Q: What is the target, and where is its site?

A: It is a bacterial toxin of the RelE/ParE family, from a type II toxin-antitoxin system. The site spans a strand and helices near its N-terminus. All structures and binding effects here are computed by a model, not measured.

Q: The target sequence is MPKLEFTNAALRDYKKLASAMIDRINRSIDGLETNPLPPGHRKFTAEETLYRVRVGDYRIIYDYHDGSDTLTVTRIRHRREVYR

The starting nanobody is QVQLQESGGGTVQPGGSLKLSCSAAPERISSFSSVGWFRQAPGQEREFVAGILLIYDVPYYADSVKGRFTISRDNAMNAVYLQMNSVKAEDTAVYYCAAGNKRILPVSESWYDYWGQGTQVTVSS

The predicted pose of the binder on its target:
């Protein structure tokens, strides 16, 4: 199972969330340690290692290479923020 | 076997300040990924107050205490603190320290593995 890490940007995104949303995000992130490519994941870019999963109106964007020791959450973005 | 111990509870006037401390033994408090403070008033469910991801030095607060309470750590003193300022009557509760090793930002009880016995804080005139 990969080790979970966060970028500074992801930590800033995390701190902005309401408590109820944080807990939903937490359950999704905890699941990624067990299954880094769960049902409903999508590639965020054409690059093979950057992925996203949805939690309500938010997306968890993470960097993972199959078989890697590390899964890095890079952003937790509201879907409307994707154009900024 | 890990034991958490809270201290610093007591009676404080509204608008006053109080500093709570949490330590661990036999492991040091700094050995955990996260530490949180919870509180429970009589007849109420235990609620999250503040937490810190020690591995990133990132604090997080419940909306009801943001701007009034500060969570911090002091590795030399083997402690995590909750500085309570501008206290209100609704802050009256038993305060519990909790610790865990999840690398997330844990805002609910289920993410924490170890719990202290609690320390009473009473805000009264």
């Amino acid at each position: 199972m990969p080790k979970l890490e966060f970028t500074n940007a992801a930590l800033r995104d995390y701190k902005k969330l309401a408590s109820a949303m944080i807990d939903r995000i937490n359950r999704s992130i905890d699941g990624l340690e067990t299954n880094p490519l769960p049902p409903g994941h999508r590639k965020f870019t054409a690059e093979e290692t950057l992925y996203r999963v949805r939690v309500g109106d938010y997306r968890i964007i993470y960097d993972y290479h199959d078989g890697s020791d590390t899964l890095t959450v890079t952003r937790i973005r509201h879907r409307r923020e994707v154009y900024r | 076997q890990v034991q958490l111990q809270e201290s610093g509870g007591g009676t404080v006037q509204p608008g006053g300040s109080l500093k709570l401390s949490c330590s661990a033994a036999p492991e040091r408090i700094s050995s955990f990924s996260s530490v949180g403070w919870f509180r429970q008033a009589p007849g109420q469910e235990r609620e999250f107050v503040a937490g810190i991801l020690l591995i990133y030095d990132v604090p997080y607060y419940a909306d009801s205490v943001k701007g009034r309470f500060t969570i911090s750590r002091d590795n030399a003193m083997n402690a995590v603190y909750l500085q309570m300022n501008s206290v209100k009557a609704e802050d009256t509760a038993v305060y519990y320290c909790a610790a865990g090793n999840k690398r997330i930002l844990p805002v609910s009880e289920s993410w924490y593995d170890y719990w202290g016995q609690g320390t009473q804080v009473t805000v009264s005139s």

With each chain numbered sequentially, how do they meet?

A: The binder's CDR2 loop lies against target Phe6, Leu11, Lys15, Ser19 and Ile22. Its CDR3 loop reaches from target Lys3 and Leu4 to Tyr14 and the helix spanning Ile22 to Asp30.

Q: What does Trp111 to Tyr do in CDR3?

A: Predicted binding is reduced. Trp111 hydrogen-bonds to target Asp23 and rests against Asn26, Arg27 and Asp30. The variant cannot be placed reliably, but tyrosine's smaller ring plausibly covers that stretch less well.

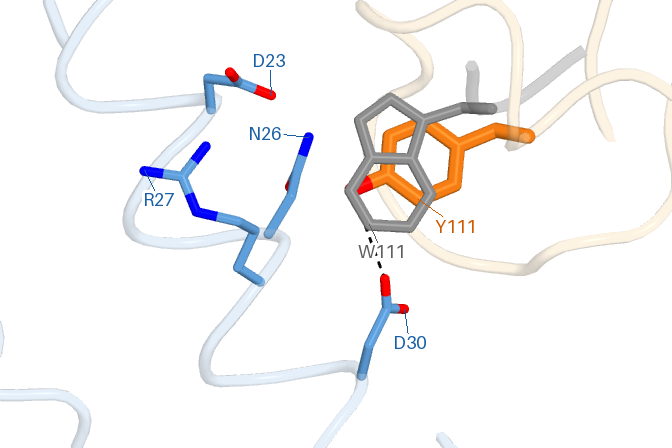
Trp111 to Tyr beside target Asp23, Asn26, Arg27 and Asp30, with the old side chain gray, the new orange and target residues blue. These views use one predicted model apiece and draw its polar contacts as dashes; the discussion ignores those that don't recur across predictions.

Q: And Lys102 to Arg with Val107 to Phe, both in CDR3?

A: The pair is computed to be unfavorable. Lys102 forms a salt bridge with target Asp30, while Val107 sits against Ile22 and Asp23. No dependable pose emerges, and the two mutations' effects cannot be separated here.

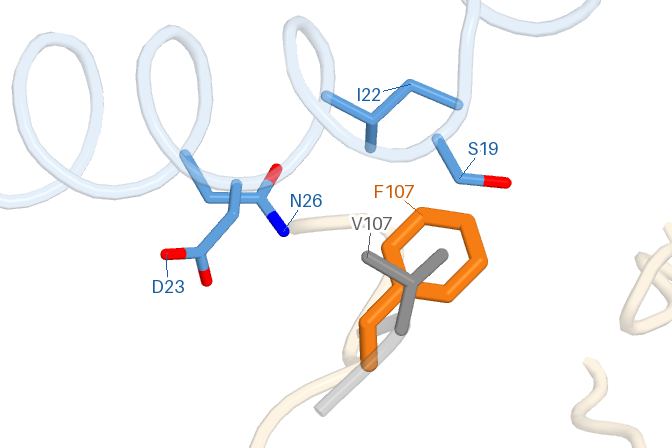
Val107 to Phe near target Ser19, Ile22, Asp23 and Asn26.

Q: What about Val58 to Phe in CDR2?

A: Predicted binding is improved, making this the current lead. Valine touches only target Lys15, whereas phenylalanine also reaches Leu11. The added hydrophobic packing seems to outweigh binder Tyr60 losing its contacts with target Ser19 and Ile22.

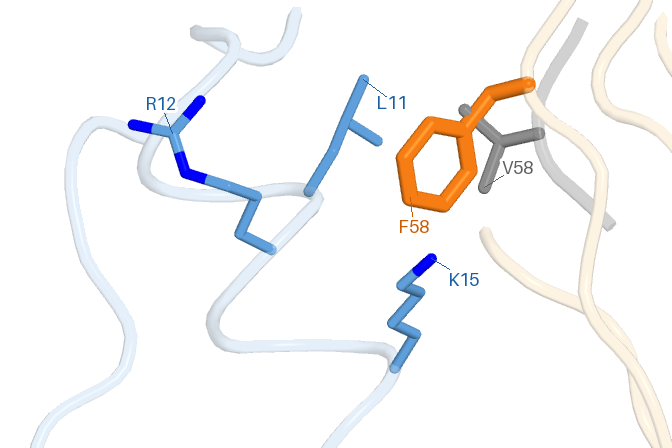
Val58 to Phe beside target Leu11, Arg12 and Lys15.

Q: How does Ser108 to Tyr in CDR3 fare?

A: It is far less likely to bind, by the model. Serine hydrogen-bonds to target Asp23. Tyrosine does too, and adds packing against Asp23, Asn26 and Arg27. But the pose shifts: despite new contacts elsewhere, binder Ile104 leaves target Asn26, and binder Leu105 loses its backbone hydrogen bond to Tyr14. The bulky ring probably displaces the loop.

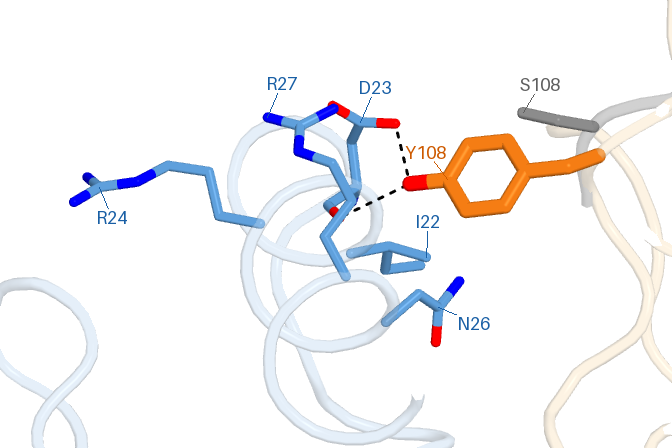
Ser108 to Tyr near target Asp23, Asn26 and Arg27, with the old binder laid onto the new pose.

Q: What happens with Phe58 to Trp?

A: This is computed to be unfavorable. Both rings lie against target Leu11 and Lys15, but binder Leu105 loses its contact with Lys15. Tryptophan may be too large to sit as neatly.

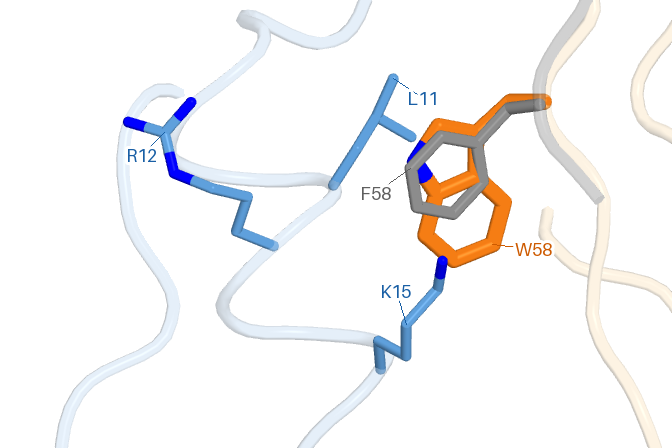
Phe58 to Trp beside target Leu11, Arg12 and Lys15.

Q: And Leu53 to Thr in CDR2?

A: Predicted binding is sharply reduced. Leu53 only grazes target Leu11, and the variant has no reliable pose, so contacts do not explain the drop. Leucine may support the loop's shape.

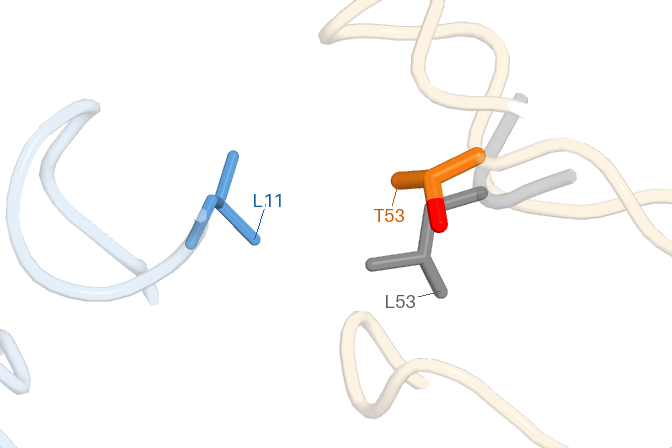
Leu53 to Thr near target Leu11.

Q: What about Arg103 to Tyr with Pro106 to Gly, in CDR3?

A: Predicted binding is essentially unchanged, so the current lead stays. Arg103 lies against target Lys3 and Leu4 and hydrogen-bonds to the Leu4 backbone. Tyrosine keeps only the Leu4 packing, but removes a positive charge beside Lys3, which may compensate. Proline and glycine both just brush target Asn26.

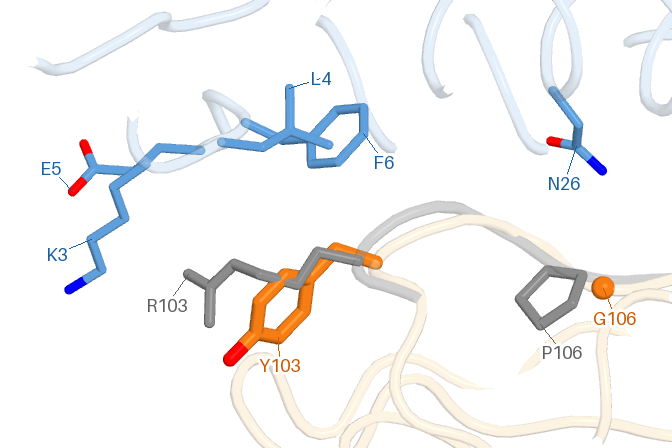
Arg103 to Tyr and Pro106 to Gly, with target Lys3, Leu4, Glu5, Phe6 and Asn26.

Q: What does Tyr56 to Lys do in CDR2?

A: The model finds it about as likely to bind, and it is not kept. Tyrosine hydrogen-bonds to the target Phe6 backbone and packs against Phe6 and Leu11. Lysine retains only Leu11, while binder Val107 gains contact with target Asp23. The ring appears dispensable.

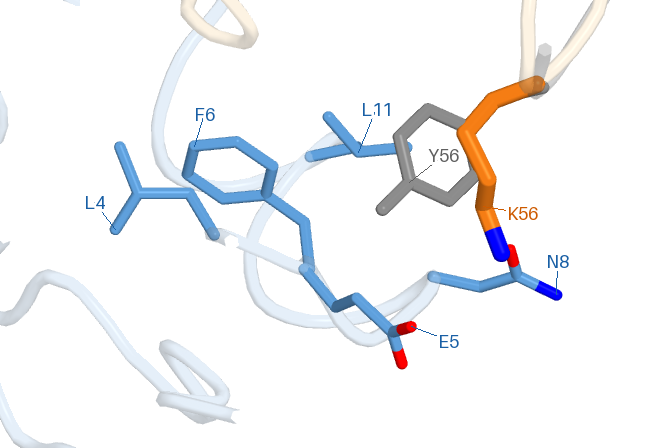
Tyr56 to Lys near target Leu4, Phe6 and Leu11.

Q: And Ile104 to Leu with Ser108 to Ile, in CDR3?

A: Together they are computed to be unfavorable. Leucine keeps isoleucine's contacts with target Asn26 and Ile29 and adds Leu4 and Asp30. At 108, a nonpolar group replaces the hydrogen bond to target Asp23. That could be costly beside a carboxylate, though either mutation may be responsible.

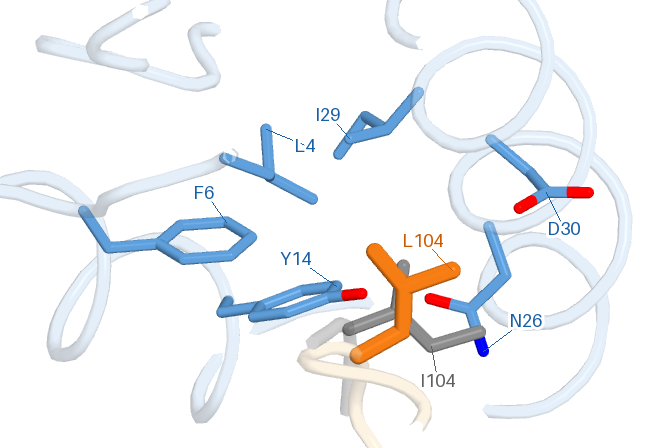
Ile104 to Leu among target Leu4, Asn26, Ile29 and Asp30.

Q: What about Lys102 to Arg alone?

A: Predicted binding is about unchanged, and Lys102 stays. Either positive side chain forms the salt bridge with target Asp30. This suggests that Val107 to Phe caused the earlier pair's loss, perhaps through crowding.

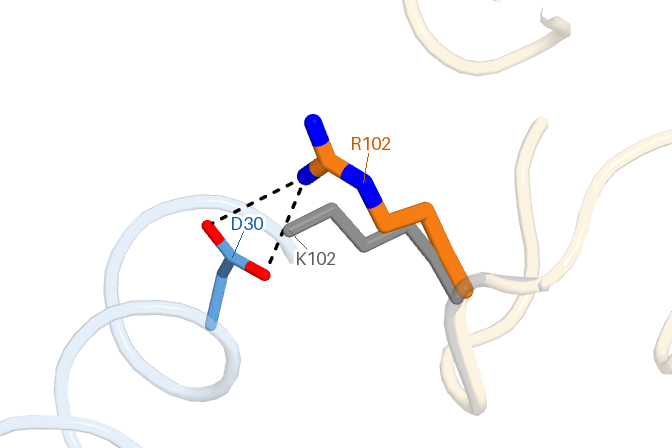
Lys102 to Arg beside target Asp30.

Q: How does Arg103 to Lys with Ser108 to Gly fare?

A: This variant is less likely to bind, by the model. Lysine gives up arginine's packing and backbone hydrogen bond, yet still holds a positive charge near target Lys3. Glycine loses the hydrogen bond to target Asp23. Both losses could contribute.

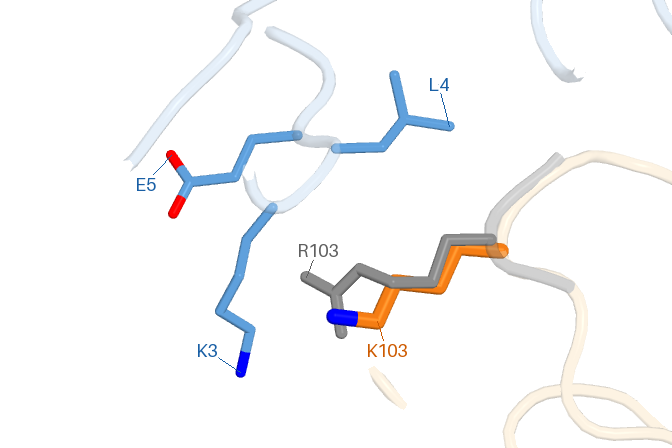
Arg103 to Lys near target Lys3, Leu4 and Glu5.

Q: And Phe58 to His with Ile104 to Leu?

A: Predicted binding is greatly reduced. The variant has no trustworthy pose to compare with the current lead's packing at target Leu11, Lys15, Asn26 and Ile29. Polar histidine may suit Leu11 poorly, but Leu104 also appears in an earlier unfavorable pair, so the cause is unresolved.

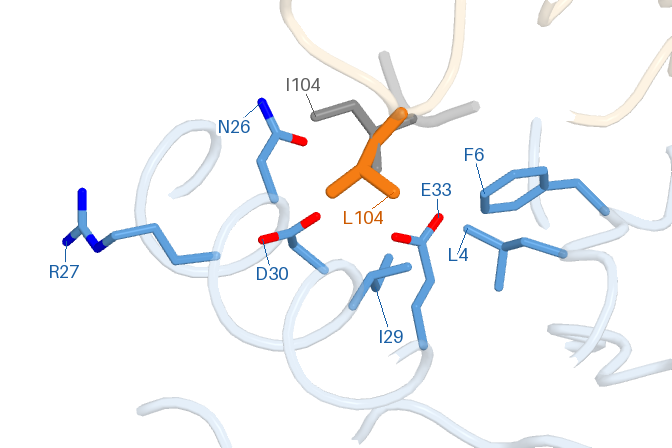
Ile104 to Leu near target Asn26, Ile29 and Asp30.

Q: What about Phe58 to Tyr with Leu105 to Arg in CDR3?

A: The combination is computed to be strongly unfavorable. Leu105 lies against target Tyr14 and Lys15, and its backbone hydrogen-bonds to Tyr14 and Asn26. Arginine would bring a like charge near Lys15, and tyrosine a hydroxyl near Leu11. With no reliable pose, both explanations are tentative.

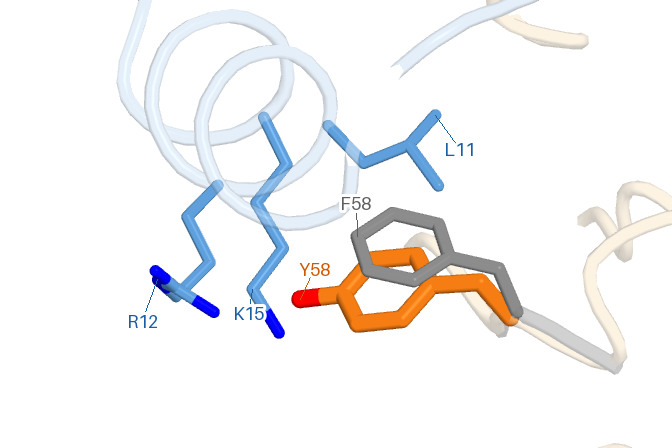
Phe58 to Tyr near target Leu11, Arg12 and Lys15, with the variant laid onto the earlier design's pose.

Q: What do Ile55 to Thr and Tyr56 to Gln do in CDR2?

A: Predicted binding is improved, and this becomes the current lead. Neither residue at 55 touches the target steadily. Glutamine's amide preserves the hydrogen bond to the target Phe6 backbone, and packing against Phe6 and Leu11 persists. Binder Leu53 now meets Phe6 and binder Lys102 packs against Asp30, although binder Arg103 loses its hydrogen bond and Leu105 its Lys15 contact. The loops may settle better, but neither mutation can be credited alone.

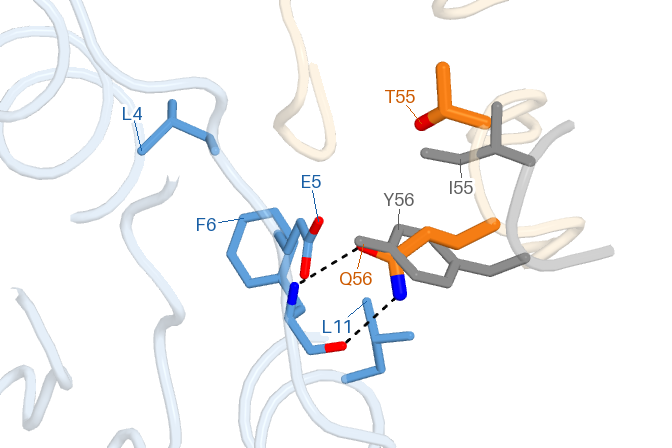
Tyr56 to Gln and Ile55 to Thr near target Leu4, Glu5, Phe6 and Leu11.

Q: And Ile104 to Met?

A: Predicted binding is effectively unchanged, so Ile104 stays. Methionine keeps target Asn26 and trades Ile29 for Asp30, apparently an even exchange between hydrophobic side chains.

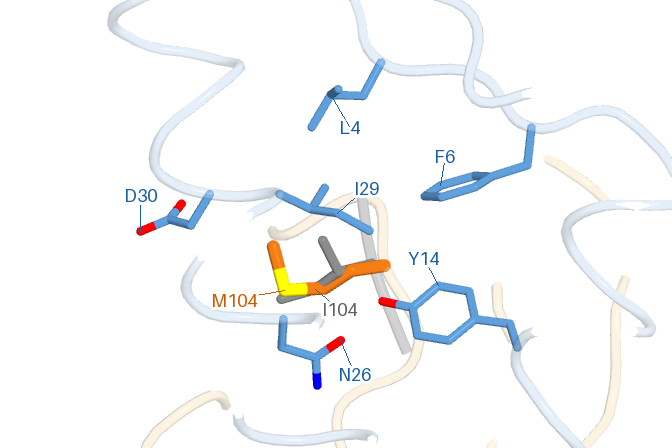
Ile104 to Met among target Asn26, Ile29 and Asp30.

Q: What about Gln56 to Tyr with Trp111 to Arg?

A: By the model, this is much less likely to bind. Tyrosine makes the same contacts as glutamine, though binder Leu53 leaves target Phe6. Arginine keeps Asn26 but loses tryptophan's hydrogen bond to Asp23 and its Arg27 packing. It forms a salt bridge with Asp30, while binder Lys102 loses its own. Losing tryptophan is the likelier cause, though it is not isolated.

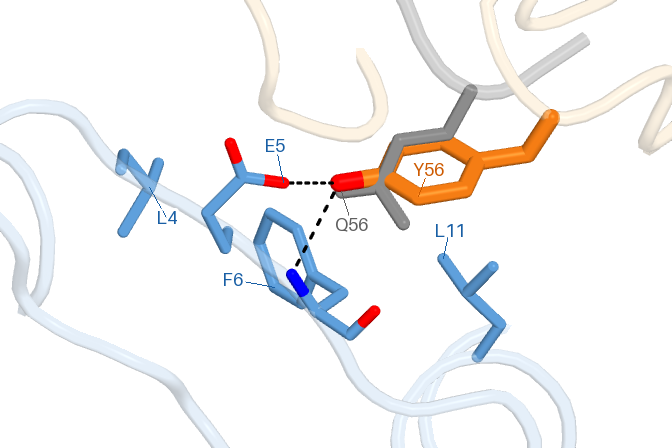
Gln56 to Tyr near target Leu4, Glu5, Phe6 and Leu11.

Q: Which design is best overall?

A: The one carrying Ile55 to Thr, Tyr56 to Gln and Val58 to Phe. Its predicted binding is greatly improved over the start, with moderate confidence in the modelled interface.

Its sequence is QVQLQESGGGTVQPGGSLKLSCSAAPERISSFSSVGWFRQAPGQEREFVAGILLTQDFPYYADSVKGRFTISRDNAMNAVYLQMNSVKAEDTAVYYCAAGNKRILPVSESWYDYWGQGTQVTVSS

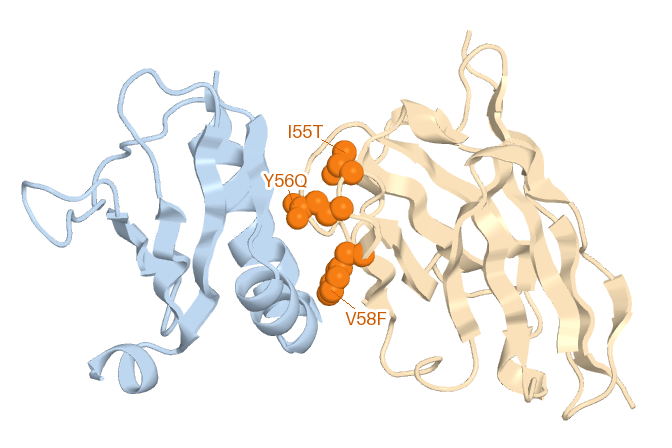
The final complex, with the target pale blue, the binder pale orange and side chains that differ from the start as orange spheres.

Q: What does this target want from a binder?

A: In CDR2, the predictions favor phenylalanine at 58 against target Leu11 and Lys15, leucine at 53, and Thr55 with Gln56 by the target's Phe6 backbone.

In CDR3, they favor tryptophan at 111 and a small hydrogen-bonding side chain at 108, both engaging target Asp23, plus a positive residue at 102 for Asp30. Hydrophobic residues at 104, 105 and 107 cover target Ile29, Tyr14 and Ile22, respectively. Position 103 appears more tolerant.

They disfavor tyrosine at 108 or 111, tryptophan at 58 and threonine at 53. Evidence from paired mutations also cautions against bulk at 107, arginine at 105 or 111, and polar rings at 58. Extra contacts alone do not ensure better predicted binding, especially when neighboring ones are lost.